# Mutating a nanobody against a Xanthomonadaceae phosphohydrolase

The target, a phosphohydrolase or possibly one domain of it: MNRELSEAGIVVEEAQIESIFAEWRQALGAEYAGYRGHVYRVFNCCLRLRDCDADERRKLAIALVFHDIGLWSARTLDYLPPSEAEAVAWLARNGLAAWSDEIAMMIRMHHRIRHWRDPATPLVETLRRADLIDFSLGAYSGGLPRAFLRELSAAIPNAGFHRFLLRAGFGWFLRHPLRPTPFLRW

The starting binder, a 122-residue nanobody: QVQLQESGGGLVQAGGSLRLSCAASGTSFKALIMGWYRQAPGKERELVAGIYLDGTSEYADSVKGRFTISRDNAKNTVYLQMNSLKPEDTAVYYCAVLAVYEDEDEGRALYWGQGTQVTVSS

A model of the two together, with the target as the first chain:
Amino acid sequence: MNRELSEAGIVVEEAQIESIFAEWRQALGAEYAGYRGHVYRVFNCCLRLRDCDADERRKLAIALVFHDIGLWSARTLDYLPPSEAEAVAWLARNGLAAWSDEIAMMIRMHHRIRHWRDPATPLVETLRRADLIDFSLGAYSGGLPRAFLRELSAAIPNAGFHRFLLRAGFGWFLRHPLRPTPFLRW
Amino acid sequence: QVQLQESGGGLVQAGGSLRLSCAASGTSFKALIMGWYRQAPGKERELVAGIYLDGTSEYADSVKGRFTISRDNAKNTVYLQMNSLKPEDTAVYYCAVLAVYEDEDEGRALYWGQGTQVTVSS
């Protein structure tokens, strides 16, 4: 329930997101502001794509903080398995193990190129689409109003996150020429 | 869906320059990331340079300071200006485009060009 809104109704602080980031701020280091901004922009897109109940909202908050965390926890561009592992461990420690399969799937599939069609797990597609909106810098709108996307970027500016991803992908390619873009699923 | 037309390769002496071009054509897409990869004989394809829709760009260390990537969003065209060429730059250069679609069923797709040969003689 604890949250902070901008004048445009953009969520700029969510208690569940902040409580997990408190555990990860030091590990994220210089990239903390960029990643936090990315998480909040995607979170706001999710909430506009789907009328979420309290559990769904909380699942999105948890999944989003962890969805790219493997970049820092395992220091690898093959970061989806480590991201899933950190999320599942956190859920177990916090009495939410029943959500592990769904949240792991949300993380595993968020870079999937094609639409996720399983109606039993709608948050997987909600998160995937919302992440694509932010990854595309709003060029892909996901069906959201352009006015909303403008207000979102004004309230939560990109702090160099897309440049970080572009640079990180180059580094992985040079070290792992057989797996040039491991964070994109084709 | 999206077709890529590459041009500008060829033979050049070391220290010379070439400019590669790649035009993306199709319907109902935006070229989010455009870039160049290269593949030398017996080696894996490697990323040379990439550029986001907003002009944000990055380069492989081996080409920084010598190569410049740019794009013309009105023409959906990416360019690679290659200066101070070395024999080690000899490779087939491939245009790559990550396209995004408004259609919910596609979302995004990666496209590759046919490749253009760049040969730098010593």

The site combines helices and loops. The target's F135, L137, Y140, L166, F170, F173 and P180 offer hydrophobic surface, while its R114, R163 and R167 supply positive charge. Numbering runs sequentially along each chain, without an antibody scheme.

All structures and binding changes here were computed, not measured. Each design added one binder mutation to the incumbent, the best design so far.

## 1. E106→F

In the binder's CDR3, E106 formed a salt bridge with the target's R114. Phenylalanine scored about level, so the starting design stayed. F106 found no steady partner and the pose shifted, also separating binder D105 from target R117. Those salt bridges were apparently dispensable.

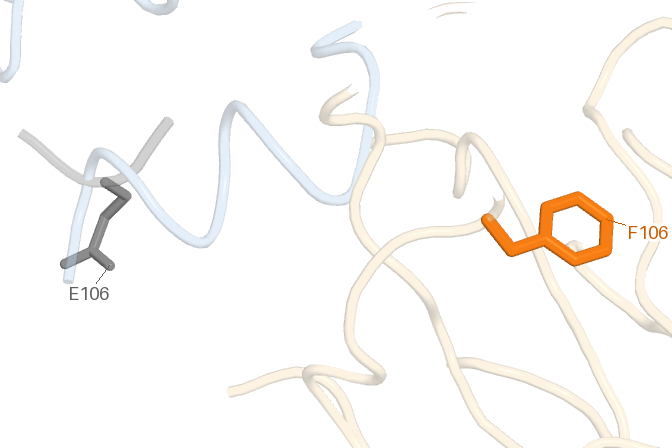
E106→F, with the old binder laid onto the new pose and no target residue near enough to draw; close-ups show the old side chain gray, the new one orange and target residues blue. Here and below, any dashes link polar atoms that lie close in one sampled model; the discussion ignores those that don't recur across predictions.

## 2. E102→L

Also in CDR3, E102 hydrogen-bonded to the target's S141 and paired with its R146. Leucine came out far behind in the prediction, and the model could not place the variant reliably. Leucine can make neither polar interaction, which may explain the loss.

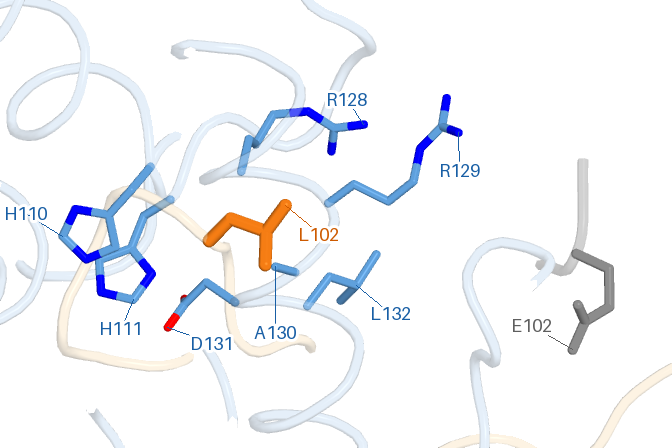
E102→L laid onto the earlier design's pose, with target H111, R128, R129 and L132.

## 3. V100→M

V100 of CDR3 rested against the target's Y140. Methionine was strongly disfavored by the calculation and gave no trustworthy pose. A long, flexible side chain may fit poorly where compact valine sat.

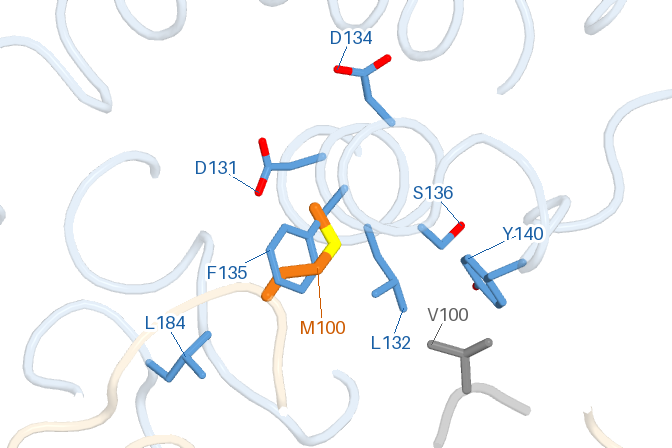
V100→M laid onto the earlier design's pose, with target L132, F135, S136 and Y140.

## 4. L110→F

The binder's L110, late in CDR3, had no consistent contact with the target. Phenylalanine brought a predicted gain and became the incumbent. Its ring reached target P180, and binder Y37, E58 and V100 picked up contacts with target F173, R163 and S136, respectively. Aromatic rings stack well on proline, so the larger residue probably bridged a gap that leucine left open.

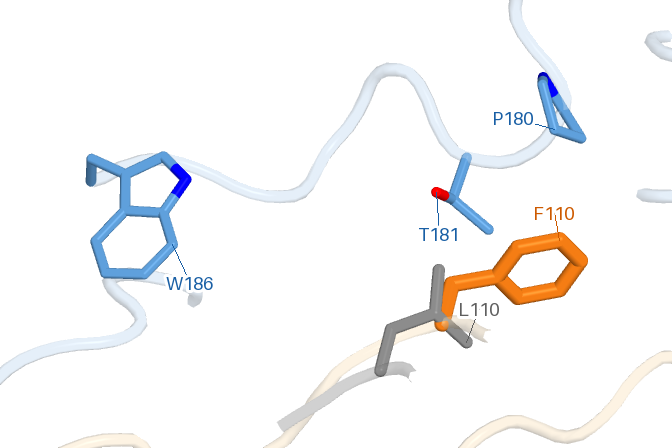
L110→F beside target P180, T181 and W186.

## 5. Y101→F

Y101 in CDR3 only grazed the target's Y140. Removing its hydroxyl ranked worse. F101 held no steady contact, and neighboring V100 left target S136, although binder D105 gained a salt bridge with target R114. The hydroxyl may have supported the loop's shape, but the contacts do not establish that.

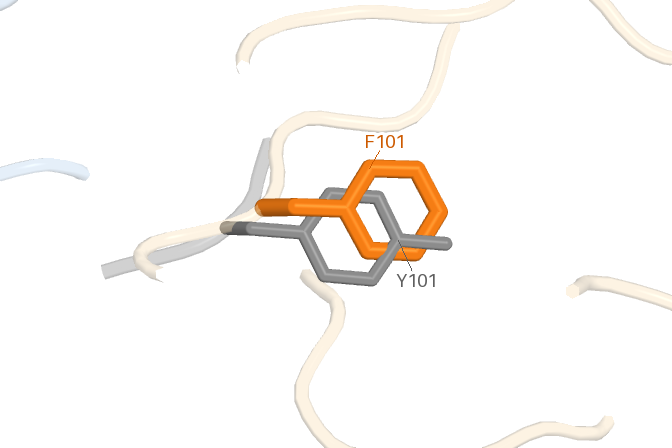
Y101→F, with no target residue near enough to draw.

## 6. R108→E

CDR3's R108 hydrogen-bonded to the target's H111 and lay against its L132, F135 and L184. Glutamate scored below the incumbent. E108 kept only L132, while the binder's F110 lost target P180 and its E58 lost target F170. In this background, the shorter side chain seemed unable to replace arginine's reach.

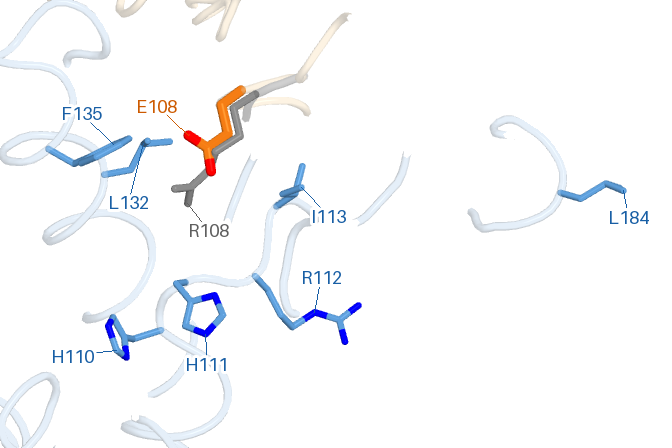
R108→E among target H111, L132, F135 and L184.

## 7. E106→H

In the incumbent, binder E106 merely brushed the target's I113. Histidine left the prediction essentially unchanged and was not kept. It made the same glancing contact, suggesting, as phenylalanine had, that little depended on this side chain.

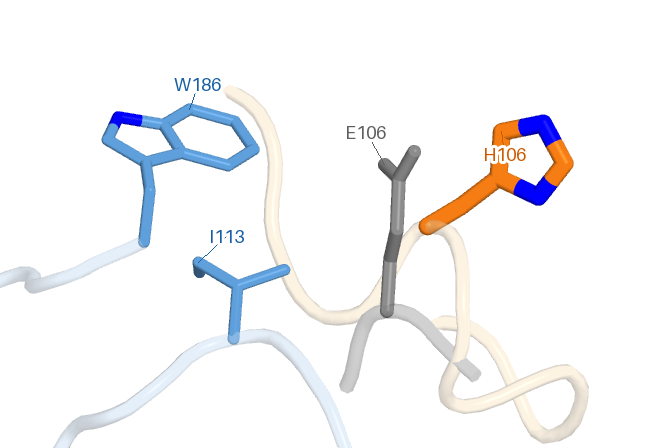
E106→H near target I113 and W186.

## 8. L32→Y

L32 in CDR1 sat against the target's F135 and S136. Tyrosine produced a large predicted loss, with no dependable binding geometry. Its bulky ring may have been too much for the space between the two proteins.

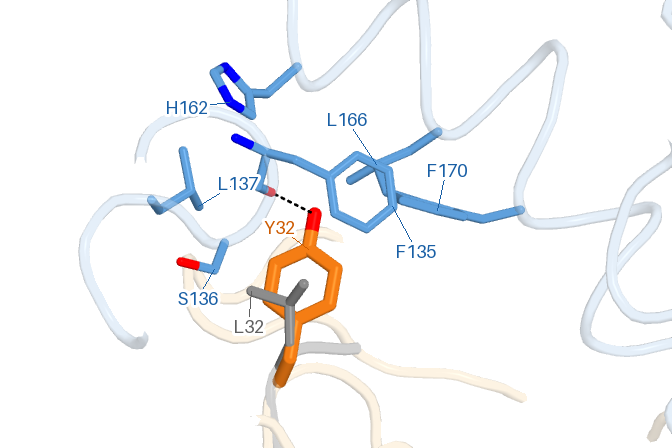
L32→Y with target F135, S136, L137 and L166.

## 9. R108→S

Binder R108 still had its hydrogen bond to target H111 and its contacts with target L132, F135 and L184. Serine came out behind in the prediction. It only skimmed the target's I113 and L184, and binder V100 lost target S136. Serine was probably too short to cover this patch.

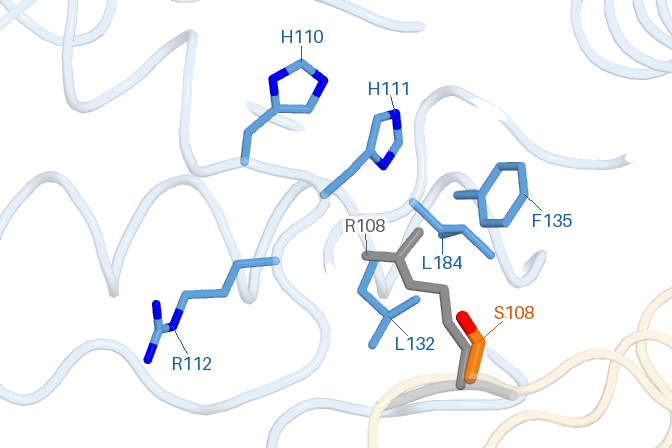
R108→S among target H111, L132, F135 and L184.

## 10. Y52→S

Y52 in CDR2 nestled against the target's L137, H162 and L166. Serine ranked far worse, and the model settled on no convincing pose. Removing the ring likely emptied a largely hydrophobic space that a small polar residue could not fill.

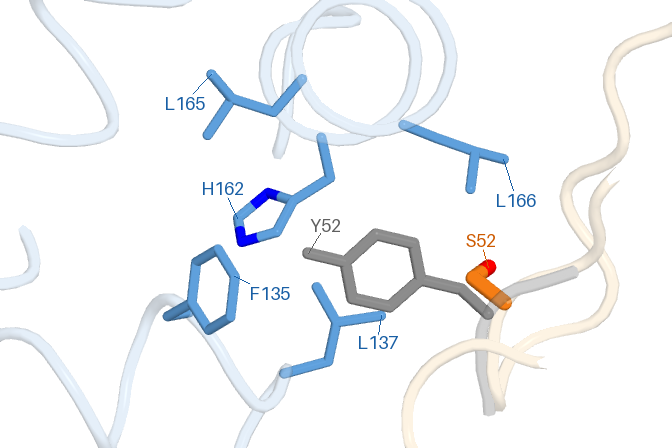
Y52→S with target L137, H162 and L166.

## 11. E58→K

CDR2's E58 formed salt bridges with the target's R163 and R167 and also touched its L166 and F170. Lysine scored far below the incumbent. K58 still met L166 and R167, but the salt bridges vanished, along with the backbone hydrogen bond from binder S57 to target R163. Placing a positive charge beside these arginines probably turned attraction into repulsion.

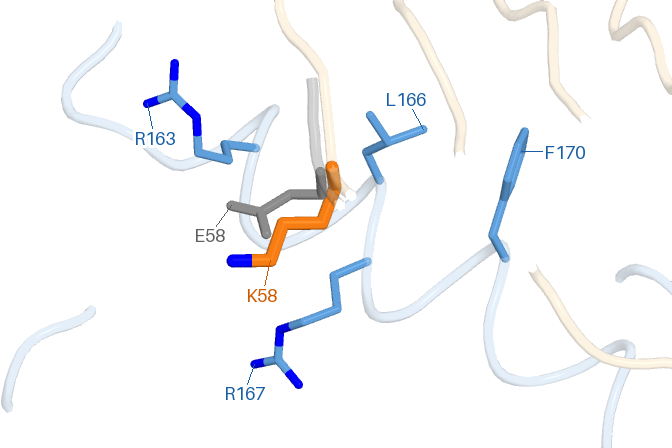
E58→K facing target R163, L166, R167 and F170.

## 12. L32→V

This design shortened binder L32, which lay on the target's F135 and S136. Valine was favored by the calculation and joined F110 in the new incumbent. V32 kept both contacts. The binder's I33 now reached target F135, its Y52 hydrogen-bonded to that residue's backbone, and its V100 met target L132. Binder K30 also ceased to sit near the like charge of target R146. Given the tyrosine result, a smaller residue here plausibly let the surrounding loops settle closer.

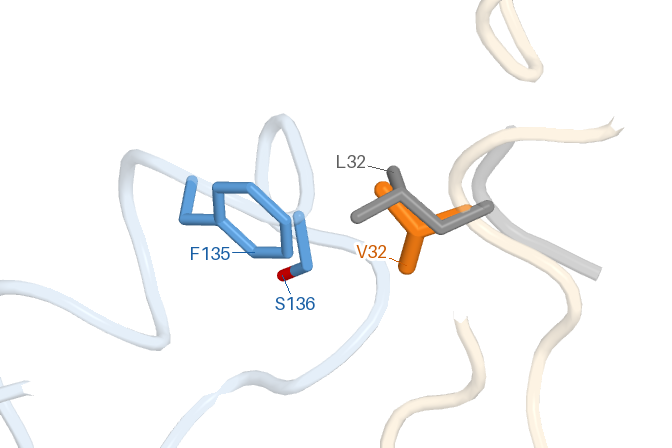
L32→V against target F135 and S136.

## 13. R108→E

With V32 in place, binder R108 hydrogen-bonded to target H111 and the backbone of target H110, formed a salt bridge with target D131, and touched target L132, F135 and L184. Glutamate came out ahead in the prediction and was carried forward.

E108 gave up the salt bridge but held H111, L132 and L184, while binder E102 gained a hydrogen bond and close contact with target S141. The same mutation had been disfavored in design 6, whose sequence differed only at position 32. Valine may have seated the binder so that glutamate could reach partners it had previously missed.

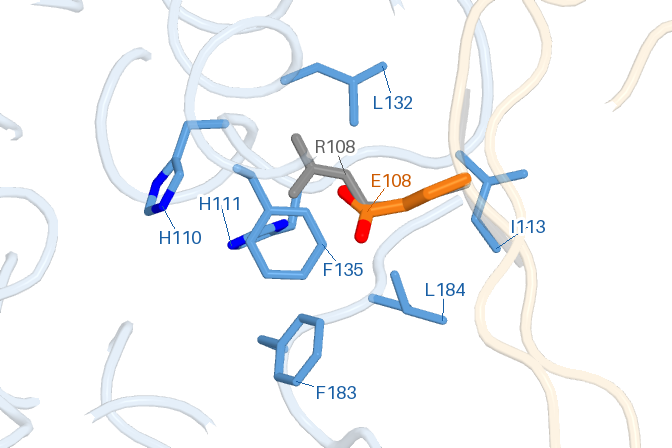
R108→E in the V32 background, among target H111, L132, F135 and L184.

## 14. E102→Y

Binder E102 now lay against the target's Y140 and S141, hydrogen-bonding to both the side chain and backbone of S141. The calculation heavily disfavored tyrosine. Y102 retained only Y140, and binder V100 lost target S136; several added contacts with target F135 did not compensate. Together with the leucine result, this suggested that the target loop needed glutamate's hydrogen bonds more than extra hydrophobic surface.

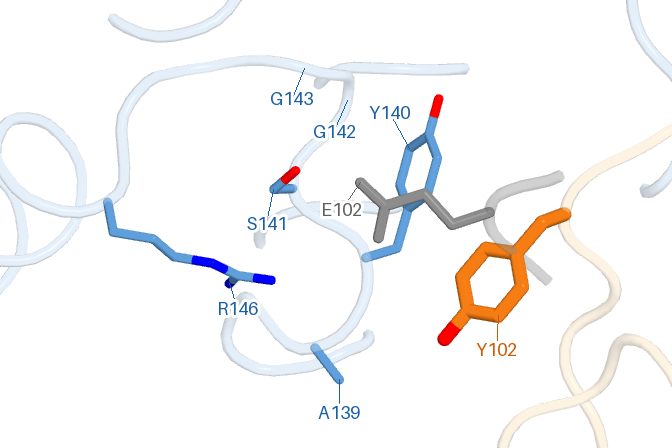
E102→Y beside target Y140, S141 and R146.

## 15. D54→L

D54 in CDR2 leaned on the target's L137. Leucine ranked far worse. It hardly reached L137, binder Y52 lost its hydrogen bond to the target's F135 backbone, and framework residues E44 and L47 lost target P177 and F173. Aspartate often stabilizes tight turns, so the mutation may have disturbed CDR2's shape.

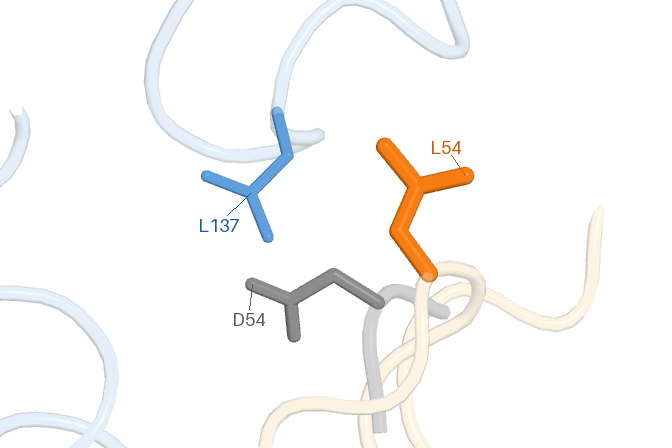
D54→L near target L137.

## 16. L53→I

The adjacent binder residue, L53, also touched the target's L137. Isoleucine scored about the same, leaving the incumbent in place. I53 preserved that contact, though binder E102 sat less snugly against target S141. Either hydrophobic shape seemed adequate.

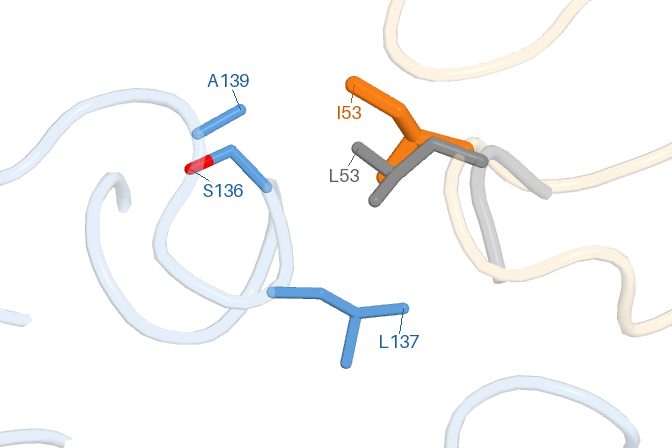
L53→I near target S136, L137 and A139.

## 17. S57→R

S57 in CDR2 hydrogen-bonded through its backbone to the target's R163. Arginine gave a predicted loss. The backbone bond survived, while binder E102 lost some contact with target S141. Added positive charge near the target's arginines may have been unwelcome, but the contacts offer no clear explanation.

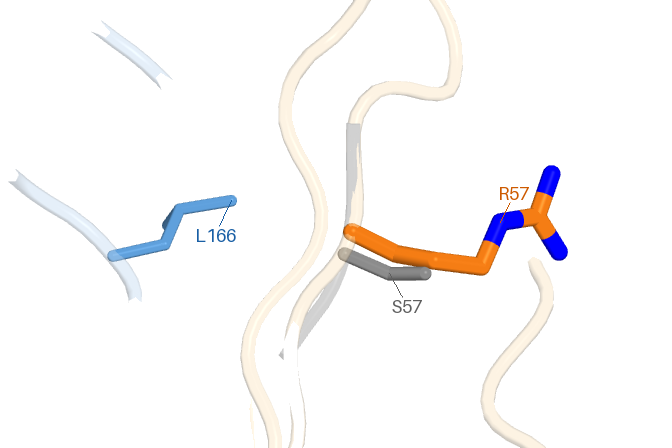
S57→R near target L166.

## What this target wants

The best design was design 13, carrying L32→V, R108→E and L110→F. It ranked far better than the start, with a confidently predicted interface.

Its sequence: QVQLQESGGGLVQAGGSLRLSCAASGTSFKAVIMGWYRQAPGKERELVAGIYLDGTSEYADSVKGRFTISRDNAKNTVYLQMNSLKPEDTAVYYCAVLAVYEDEDEGEAFYWGQGTQVTVSS

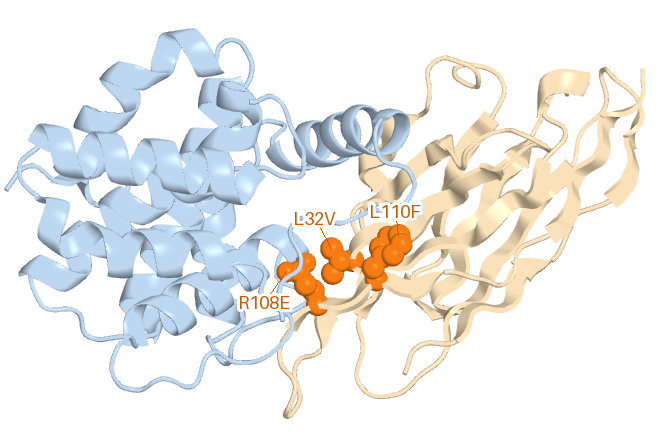
The final complex, with the target pale blue, the binder pale orange and the side chains that differ from the start as orange spheres.

The predictions favor shape-matched hydrophobic residues: compact valines at binder positions 32 and 100 by the target's S136, tyrosine at 52 against its L137, H162 and L166, and phenylalanine at 110 on its P180. Framework residues Y37, L47 and W112 cover the target's F173 in the model, though they were never varied.

They also favor well-placed acids on the binder: E58 facing target R163 and R167, E102 hydrogen-bonding to target S141, and D54 in the CDR2 loop. Binder position 108 appears to need enough length to reach target H111, with glutamate preferred over arginine only once V32 was present. Binder positions 53 and 106 tolerated the replacements tried.

The calculations argue against enlarging binder residues 32 or 100, shrinking 52 or 108 to serine, removing the hydroxyl at 101, putting positive charge at 57 or 58, and trading the acids at 54 or 102 for hydrophobic bulk.